Engineer: What surface of the target does the binder cover?

Analyst: The target is a DUF1573 domain-containing protein, possibly just one domain of it. The binder, a nanobody, covers a patch made mostly of loops, where prolines and other nonpolar side chains lie among lysines and a glutamate. Every structure here, and every gain, loss or neutral effect, is a computational estimate rather than a measurement.

Engineer: The target sequence is: MKYFLAFIAVATFIGCDYADKTPPGTPLIPKEAFDSTKFTTIEWIDSTKDYGKITEGQKLDVSFRFKNTGDKPLIIRTVRPGCGCTAAEPPKEPVAPGGEGLIKASFNSQGREGHNSKDIYIEANTKGTQNHKVHFDVEVEKGK

The starting nanobody is: EVQLVESGGGLVQAGGSLRLSCVASGITLSKYINAWYRQPPGNERDWVATIIMDDTYYADSVKGRFTVSRDNAKNTLYLQMNSLEPEDTATYYCWDNYHDIWGQGTLVTVSS

In silico complex, binder last:
């Protein structure tokens, strides 16, 4: 999701800010519109991964597969990494009933030599709990 | 070029109906999340309705009166607005989440 402030940089030159109508902080669906009748169920195909060894400075792409096992579209509302060393965004495409989806993130190994054990927190429209956690480990070796 | 173009707005008396259309070009709306928002005069943009595949979601203020739908063959999002009230007066915008684009808006004025 993108946030746009109402306040626009002065002297923007081709009218880009003038034409920009995306509201700041607009969710796909306001959280208040999610009632339990719109919830589905999720199965994590993988929720814990060990990525072995990488060289410091490399960017590691991590991913976690899930399946929509219910009868409503599965929506990943937020994806929040546990540290600033990991970047992630929610997938924009909803997952149809019976379909599979992917949580993607990118780990920046610069300055992270040694064992790295990281969590990613996910919020979704799922019965039982809306809050989920996936985990990865990676050993970052000093470059030569 | 990717565009969303709203139409169907106009002046209508309270209790009346309008059907708004949002035609997409340069993109395909199917499988994605589409929404209607509205901006009342002098106010911020408010969420109205969302469609995700076959599921629809509505703001409390319009529930039971408005219906969102999508015709994938025509690449068009619709908003059927019934039992209109003066408080429904606003510029109505369609939005596609995947491409993060908005239409230019269509004005609906509901007179008492």
């Amino acid at each position: 999701m993108k946030y746009f402030l109402a306040f626009i940089a002065v002297a923007t030159f081709i009218g880009c800010d003038y034409a920009d109508k995306t509201p700041p902080g607009t969710p796909l669906i306001p959280k208040e519109a999610f009632d339990s009748t719109k919830f589905t169920t999720i199965e994590w195909i993988d929720s814990t991964k060990d990525y072995g060894k990488i060289t410091e400075g490399q960017k590691l792409d991590v991913s976690f597969r899930f399946k929509n096992t219910g009868d409503k579209p599965l929506i990943i509302r937020t994806v929040r990494p546990g540290c600033g060393c990991t970047a992630a965004e929610p997938p924009k495409e909803p997952v149809a009933p019976g379909g599979e989806g992917l949580i993607k993130a990118s780990f920046n190994s610069q300055g992270r030599e040694g064992h790295n054990s990281k969590d990613i927190y996910i919020e979704a429209n799922t019965k039982g709990t809306q809050n989920h956690k996936v985990h990865f480990d990676v050993e970052v070796e000093k470059g030569k | 070029e990717v565009q969303l173009v709203e139409s169907g707005g106009g002046l209508v008396q309270a209790g009346g109906s309008l059907r708004l259309s949002c035609v997409a070009s340069g993109i395909t709306l199917s499988k994605y999340i589409n929404a209607w928002y509205r901006q009342p005069p002098g106010n911020e943009r408010d969420w109205v309705a969302t469609i995700i595949m076959d599921d629809t979601y509505y703001a409390d203020s319009v529930k039971g009166r408005f219906t969102v739908s999508r015709d994938n063959a025509k690449n068009t999002l619709y908003l059927q607005m019934n039992s209109l009230e003066p408080e429904d007066t606003a510029t109505y915008y369609c939005w596609d989440n995947y491409h993060d684009i908005w239409g230019q808006g269509t004005l609906v004025t509901v007179s008492s």

Numbering runs sequentially along each chain, not by an antibody scheme. How do the two meet?

Analyst: In CDR2, the binder's I52 lies against the target's I29, P73, I75 and P94, with M53 beside it on P73, P94 and A96. The binder's framework residue W47 covers the target's P30 and A33, while N97 in CDR3 hydrogen-bonds to the backbone of the target's K92. Each trial is compared with the baseline, meaning the best design so far.

Engineer: The first trial is I101T, in the binder's CDR3. What does it do?

Analyst: It is predicted to be advantageous, and T101 enters the baseline. Neither isoleucine nor threonine keeps a steady contact with the target, so the interface does not explain the gain. A smaller, more polar side chain may simply suit this part of the loop.

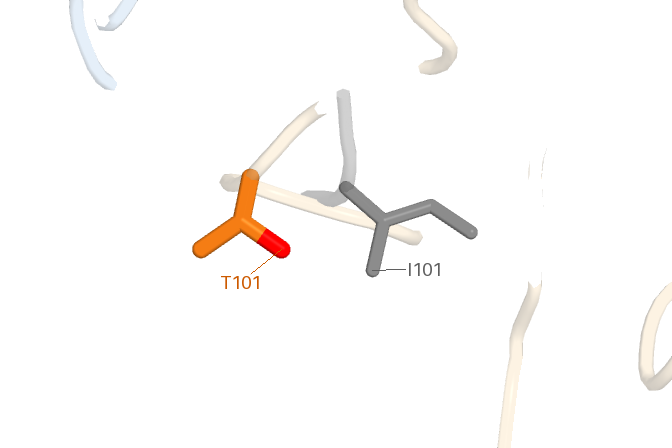
I101T, with the old binder laid onto the new pose and no target residue near enough to draw; in close-ups the old side chain is gray, the new one orange and target residues blue. These views use one predicted model apiece and draw its polar contacts as dashes; the text counts only contacts that most of the models share.

Engineer: What about A35G, in CDR1?

Analyst: That change is predicted to be damaging, so A35 stays. Neither residue holds a steady target contact, yet the pose shifts. The binder's K31 loses a salt bridge with the target's E93, and its Y57 trades the target's I29 for A33. Glycine may loosen the backbone that positions the binding residues.

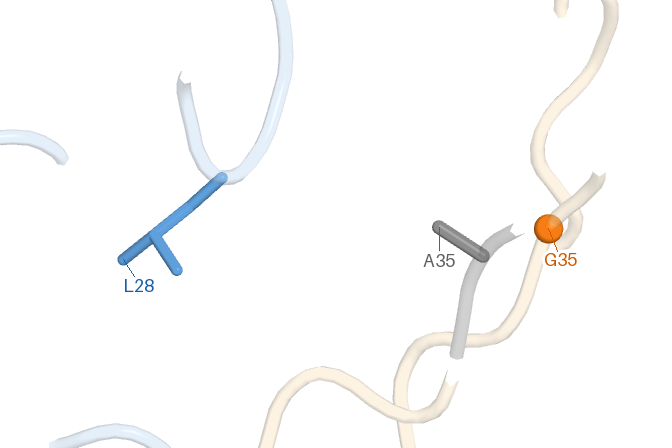
A35G, with the target's L28.

Engineer: How does D55G/Y57G in CDR2 fare?

Analyst: The pair is predicted to be severely damaging and is dropped. In the baseline, D55 only grazes the target's K38, K72 and P73, whereas Y57 rests on I29, F34 and K38. With two glycines, no reliable pose emerges. Losing the broad tyrosine ring is a plausible cause, but this trial cannot separate the two changes.

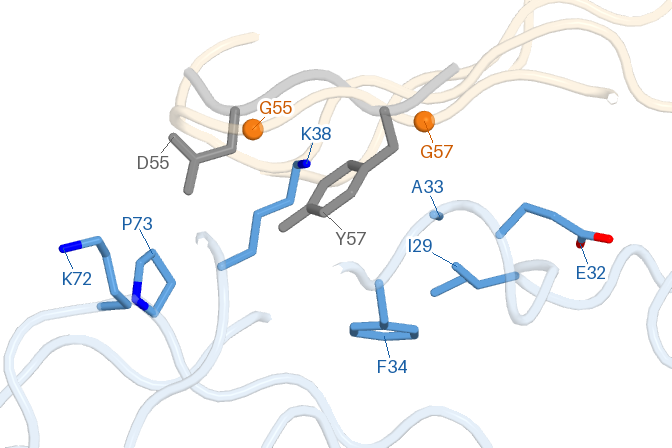
D55G/Y57G, with target residues including I29, F34, K38, K72 and P73.

Engineer: And D100Q, in CDR3?

Analyst: The prediction is that it is damaging, and D100 remains. Neither side chain has a steady hold on the target, and the binder's Y98 even gains contact with the target's K92, so the contacts leave the loss unexplained. Aspartate's charge or short length might matter to the loop.

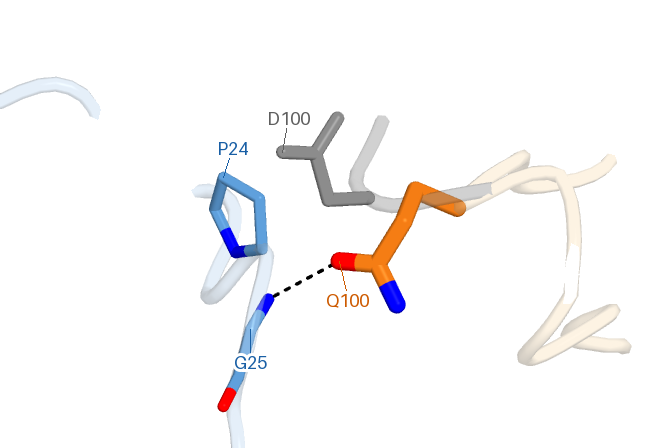
D100Q, with the target's P24 and G25.

Engineer: What happens with T50G/D55V, both in CDR2?

Analyst: Together they are predicted to be advantageous, and both are carried forward. T50 lies against the target's I29, which G50 hardly reaches. V55 settles onto the target's K38 and P73, where aspartate only brushed past. Valine plausibly suits a proline ring and the hydrocarbon stem of a lysine.

Elsewhere, the binder's I33 gains the target's I29, its Y57 gains A33, and its Y37 hydrogen-bonds to the backbone of L28, although the salt bridge from K31 to the target's E93 goes. Removing the threonine may let the surfaces sit closer, but neither change can take the credit alone.

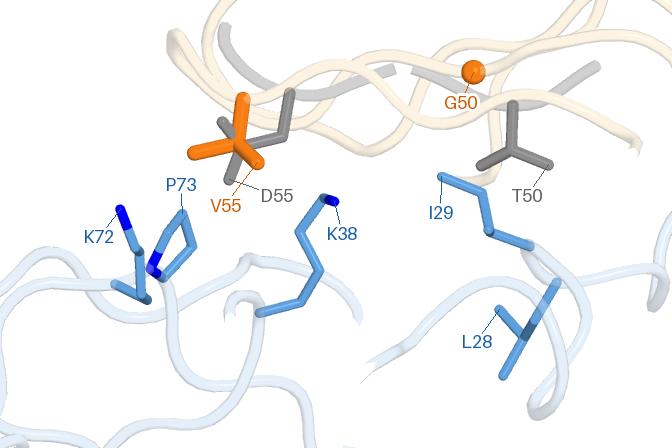
T50G/D55V, with the target's L28, I29, K38, K72 and P73.

Engineer: What comes of N34F/I52Q, in CDR1 and CDR2?

Analyst: This is predicted to be heavily damaging, and the baseline stands. N34 has no steady target contact, but I52 sits among the target's I29, P73, I75 and P94. The variant has no dependable pose. A polar amide would probably fit poorly in that nonpolar cluster, though the bulky F34 could also disturb the nanobody itself.

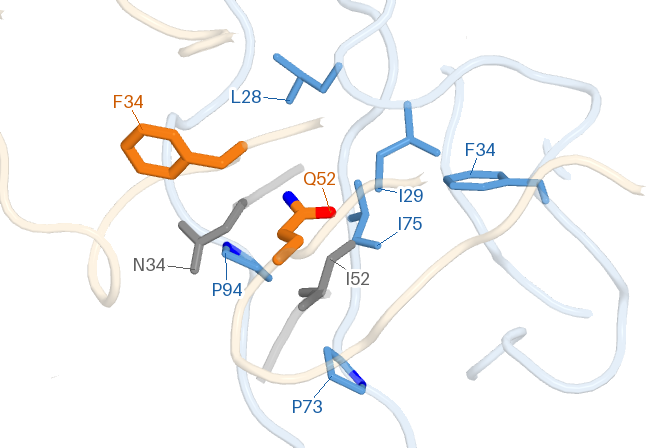
N34F/I52Q, with the target's L28, I29, F34, P73, I75 and P94.

Engineer: How about G50T/M53V?

Analyst: It too is predicted to be very damaging, and neither change is kept. G50 scarcely meets the target's I29, while M53 stretches across P73, P94, V95 and A96. After the swap, the binder cannot be placed with confidence. Valine may be too short for that span. Threonine at 50 is compatible with a pose in the starting design, so it is unlikely to be the whole explanation.

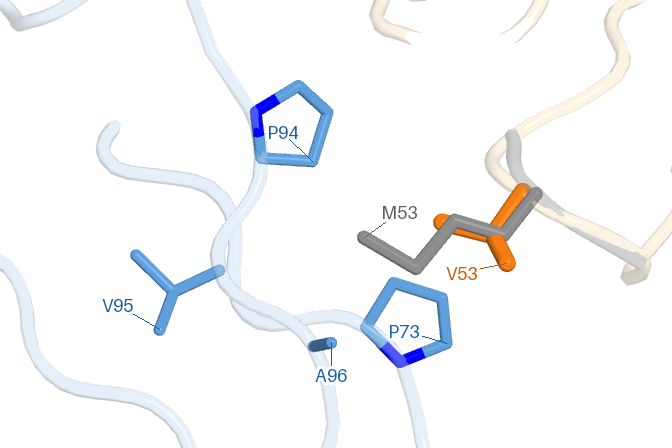
M53V, with the variant laid onto the earlier design's pose, beside the target's P73, P94, V95 and A96.

Engineer: What is the result of K31S/D100Y, in CDR1 and CDR3?

Analyst: The combination is predicted to be damaging and is set aside. K31 lightly touches the target's E93 and P94, while serine has no steady contact. Y100 lies against the target's T26 and K92, where aspartate only skimmed K92. However, the binder's N97 loses its hydrogen bonds with the target's K92, and its I33 leaves I75. The new ring contacts may not repay those losses.

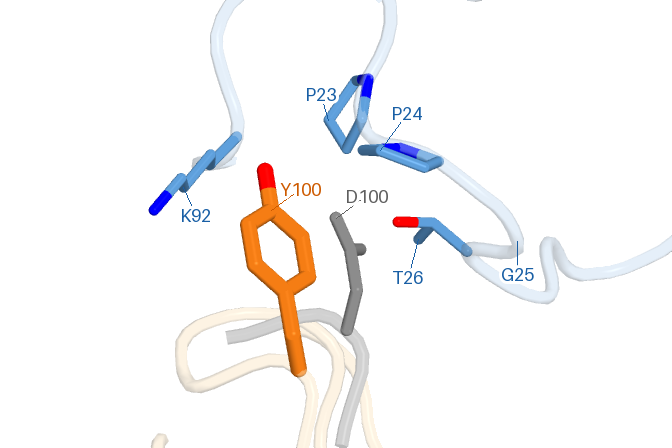
D100Y, with the target's P23, P24, G25, T26 and K92.

Engineer: And Y98D/D100L, both in CDR3?

Analyst: Damaging is again the prediction, so the baseline is unchanged. D98 keeps the backbone hydrogen bond that Y98 makes with the target's K92, and L100 exchanges a faint contact with K92 for one with P24. The binder's Y32 gains the target's P94, but N97 again loses its bonds to K92, and I33 loses I75. Every replacement of D100 so far fares worse, which suggests that aspartate helps organize CDR3, though only D100Q tests it alone.

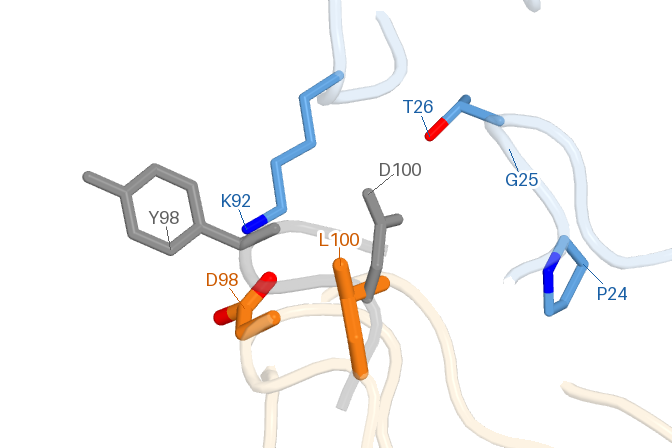
Y98D/D100L, with the target's P24, G25, T26 and K92.

Engineer: What does Y57V do?

Analyst: This single change is predicted to be strongly damaging, and Y57 is retained. Tyrosine spans the target's I29, A33, F34 and K38, whereas valine keeps three of them and misses F34. The binder's I52 picks up F34, while its Y98 loses the backbone bond to the target's K92. A small nonpolar group apparently cannot replace the reach and flat face of the ring, which also fits the result for D55G/Y57G.

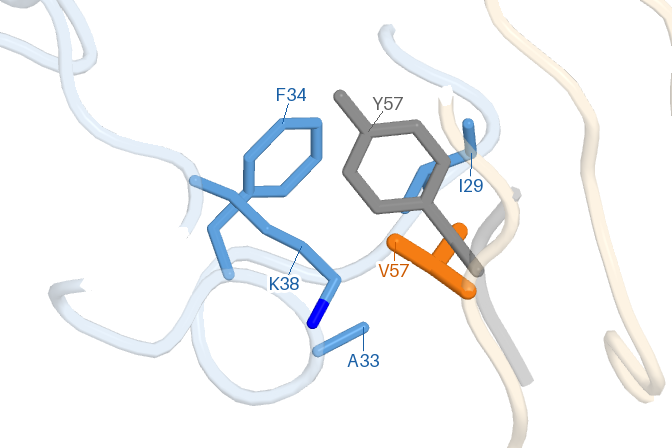
Y57V, with the target's I29, A33, F34 and K38.

Engineer: What about M53L/W95I, in CDR2 and CDR3?

Analyst: These are predicted to be advantageous as a pair, and both join the baseline. L53 keeps the target's P73 and A96 but gives up methionine's contacts with P94 and V95. I95 rests on the target's L28, as tryptophan does. The binder's I52 gains the target's F34 and its N97 gains L28, while Y98 loses its backbone bond to K92. More compact side chains may let their neighbours fit better, though the share of each change is unknown.

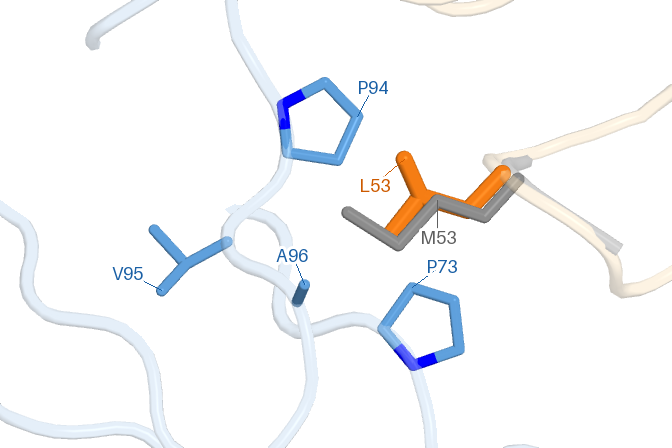
M53L, with the target's P73, P94, V95 and A96.

Engineer: How does G50Q/D96N turn out, in CDR2 and CDR3?

Analyst: It is predicted to be damaging by a wide margin and is not adopted. Q50 presses on the target's I29, which glycine barely reaches, and N96 lacks aspartate's faint contact with L28. The pose shifts, and the binder's L53 gains the target's P94. Meanwhile, the binder's A35 and N97 both leave the target's L28, and its I52 leaves F34. Glutamine may wedge the surfaces apart, but the lost charge at 96 could contribute too.

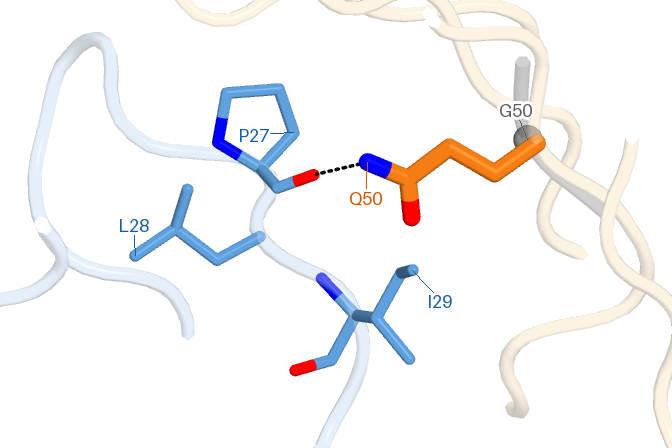
G50Q, with the target's P27, L28 and I29.

Engineer: And G50V/L53I?

Analyst: The predicted effect is severely damaging, so G50 and L53 stay. V50 meets the target's P30 rather than I29, and I53 adds P94 to leucine's P73 and A96. In the shifted pose, the binder's Y57 gains the target's P30 and E32, but its I33 loses I75, and both A35 and Y37 let go of L28. Like G50T/M53V, this puts side chains that branch next to the backbone at both 50 and 53. Either position, or the combination, could be responsible.

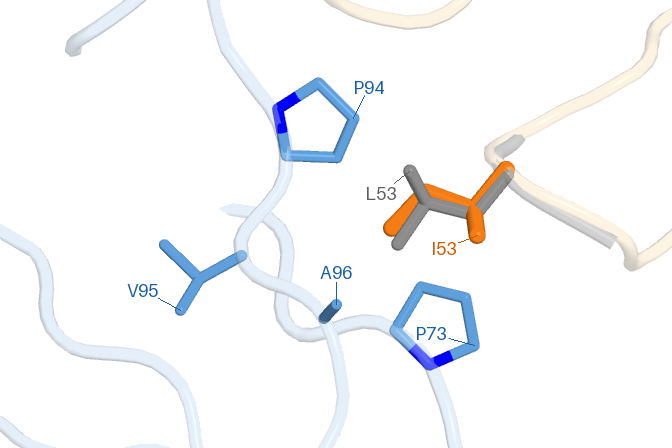
L53I, with the target's P73, P94, V95 and A96.

Engineer: What does Y98G do in CDR3?

Analyst: It is predicted to be tolerated, with about the same result as the baseline, which keeps Y98. Tyrosine and glycine each just brush the target's K92, and the binder's N97 loses one backbone hydrogen bond to that residue. The ring seems to contribute little here.

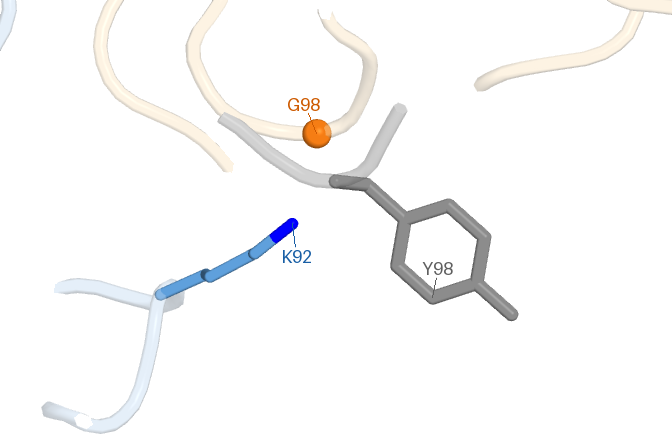
Y98G, with the target's K92.

Engineer: What about I52F?

Analyst: That is predicted to be highly damaging, and I52 remains. Isoleucine contacts the target's I29, F34, P73, I75 and P94, while phenylalanine keeps only the prolines. The binder's Y32 loses the target's K92 and E93, and its Y37 loses the bond to L28 while gaining T26. The binder's D100 and W102 also gain the target's T22. Being nonpolar is apparently not enough, as the rigid ring probably has the wrong shape for this cluster.

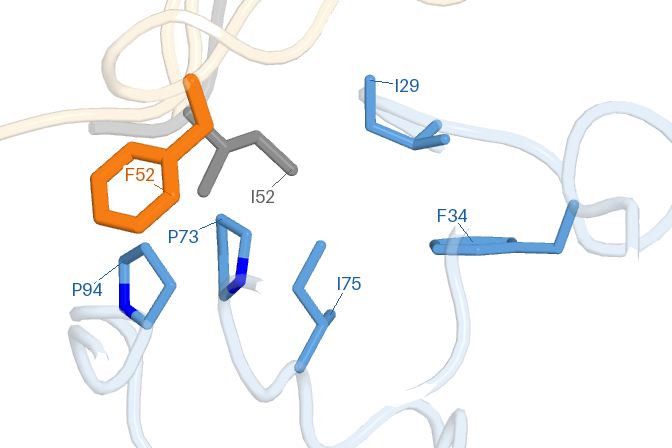
I52F, with the target's I29, F34, P73, I75 and P94.

Engineer: Which design is best overall?

Analyst: The one carrying T50G/M53L/D55V/W95I/I101T. It is predicted to be far better than the start, with a confidently modelled interface.

Its sequence is: EVQLVESGGGLVQAGGSLRLSCVASGITLSKYINAWYRQPPGNERDWVAGIILDVTYYADSVKGRFTVSRDNAKNTLYLQMNSLEPEDTATYYCIDNYHDTWGQGTLVTVSS

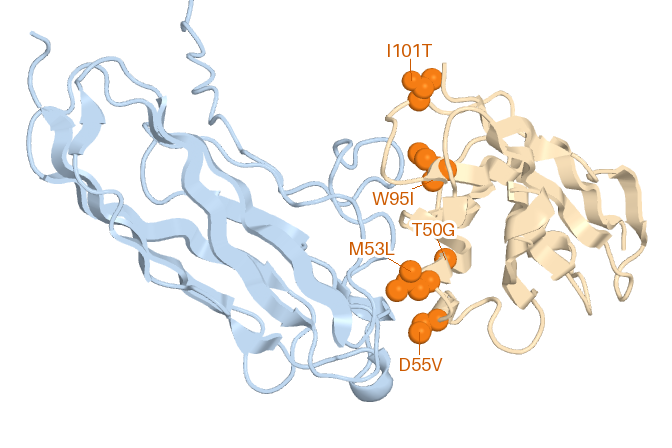
The whole final complex, with the target pale blue, the binder pale orange and side chains that differ from the start as orange spheres.

Engineer: So what does this target want from a binder?

Analyst: The predictions favor closely fitted nonpolar contacts around the target's L28, I29, F34, P73, I75 and P94. On the binder, that means isoleucine at 52 and a large ring such as tyrosine at 57, supported by I33 and W47. The binder's Y37 and N97 add hydrogen bonds to the target's backbone at L28 and K92. Glycine at 50 with valine at 55, and leucine at 53 with isoleucine at 95, are favored as pairs. A35, D100 and T101 are preferred despite little direct contact, while the ring at 98 appears dispensable.

The predictions argue against a bulky ring at 52, a small side chain at 57, glycine at 35 and replacing D100. Less certainly, because these come only in pairs, they disfavor glutamine at 52, refilling position 50, and valine or isoleucine at 53.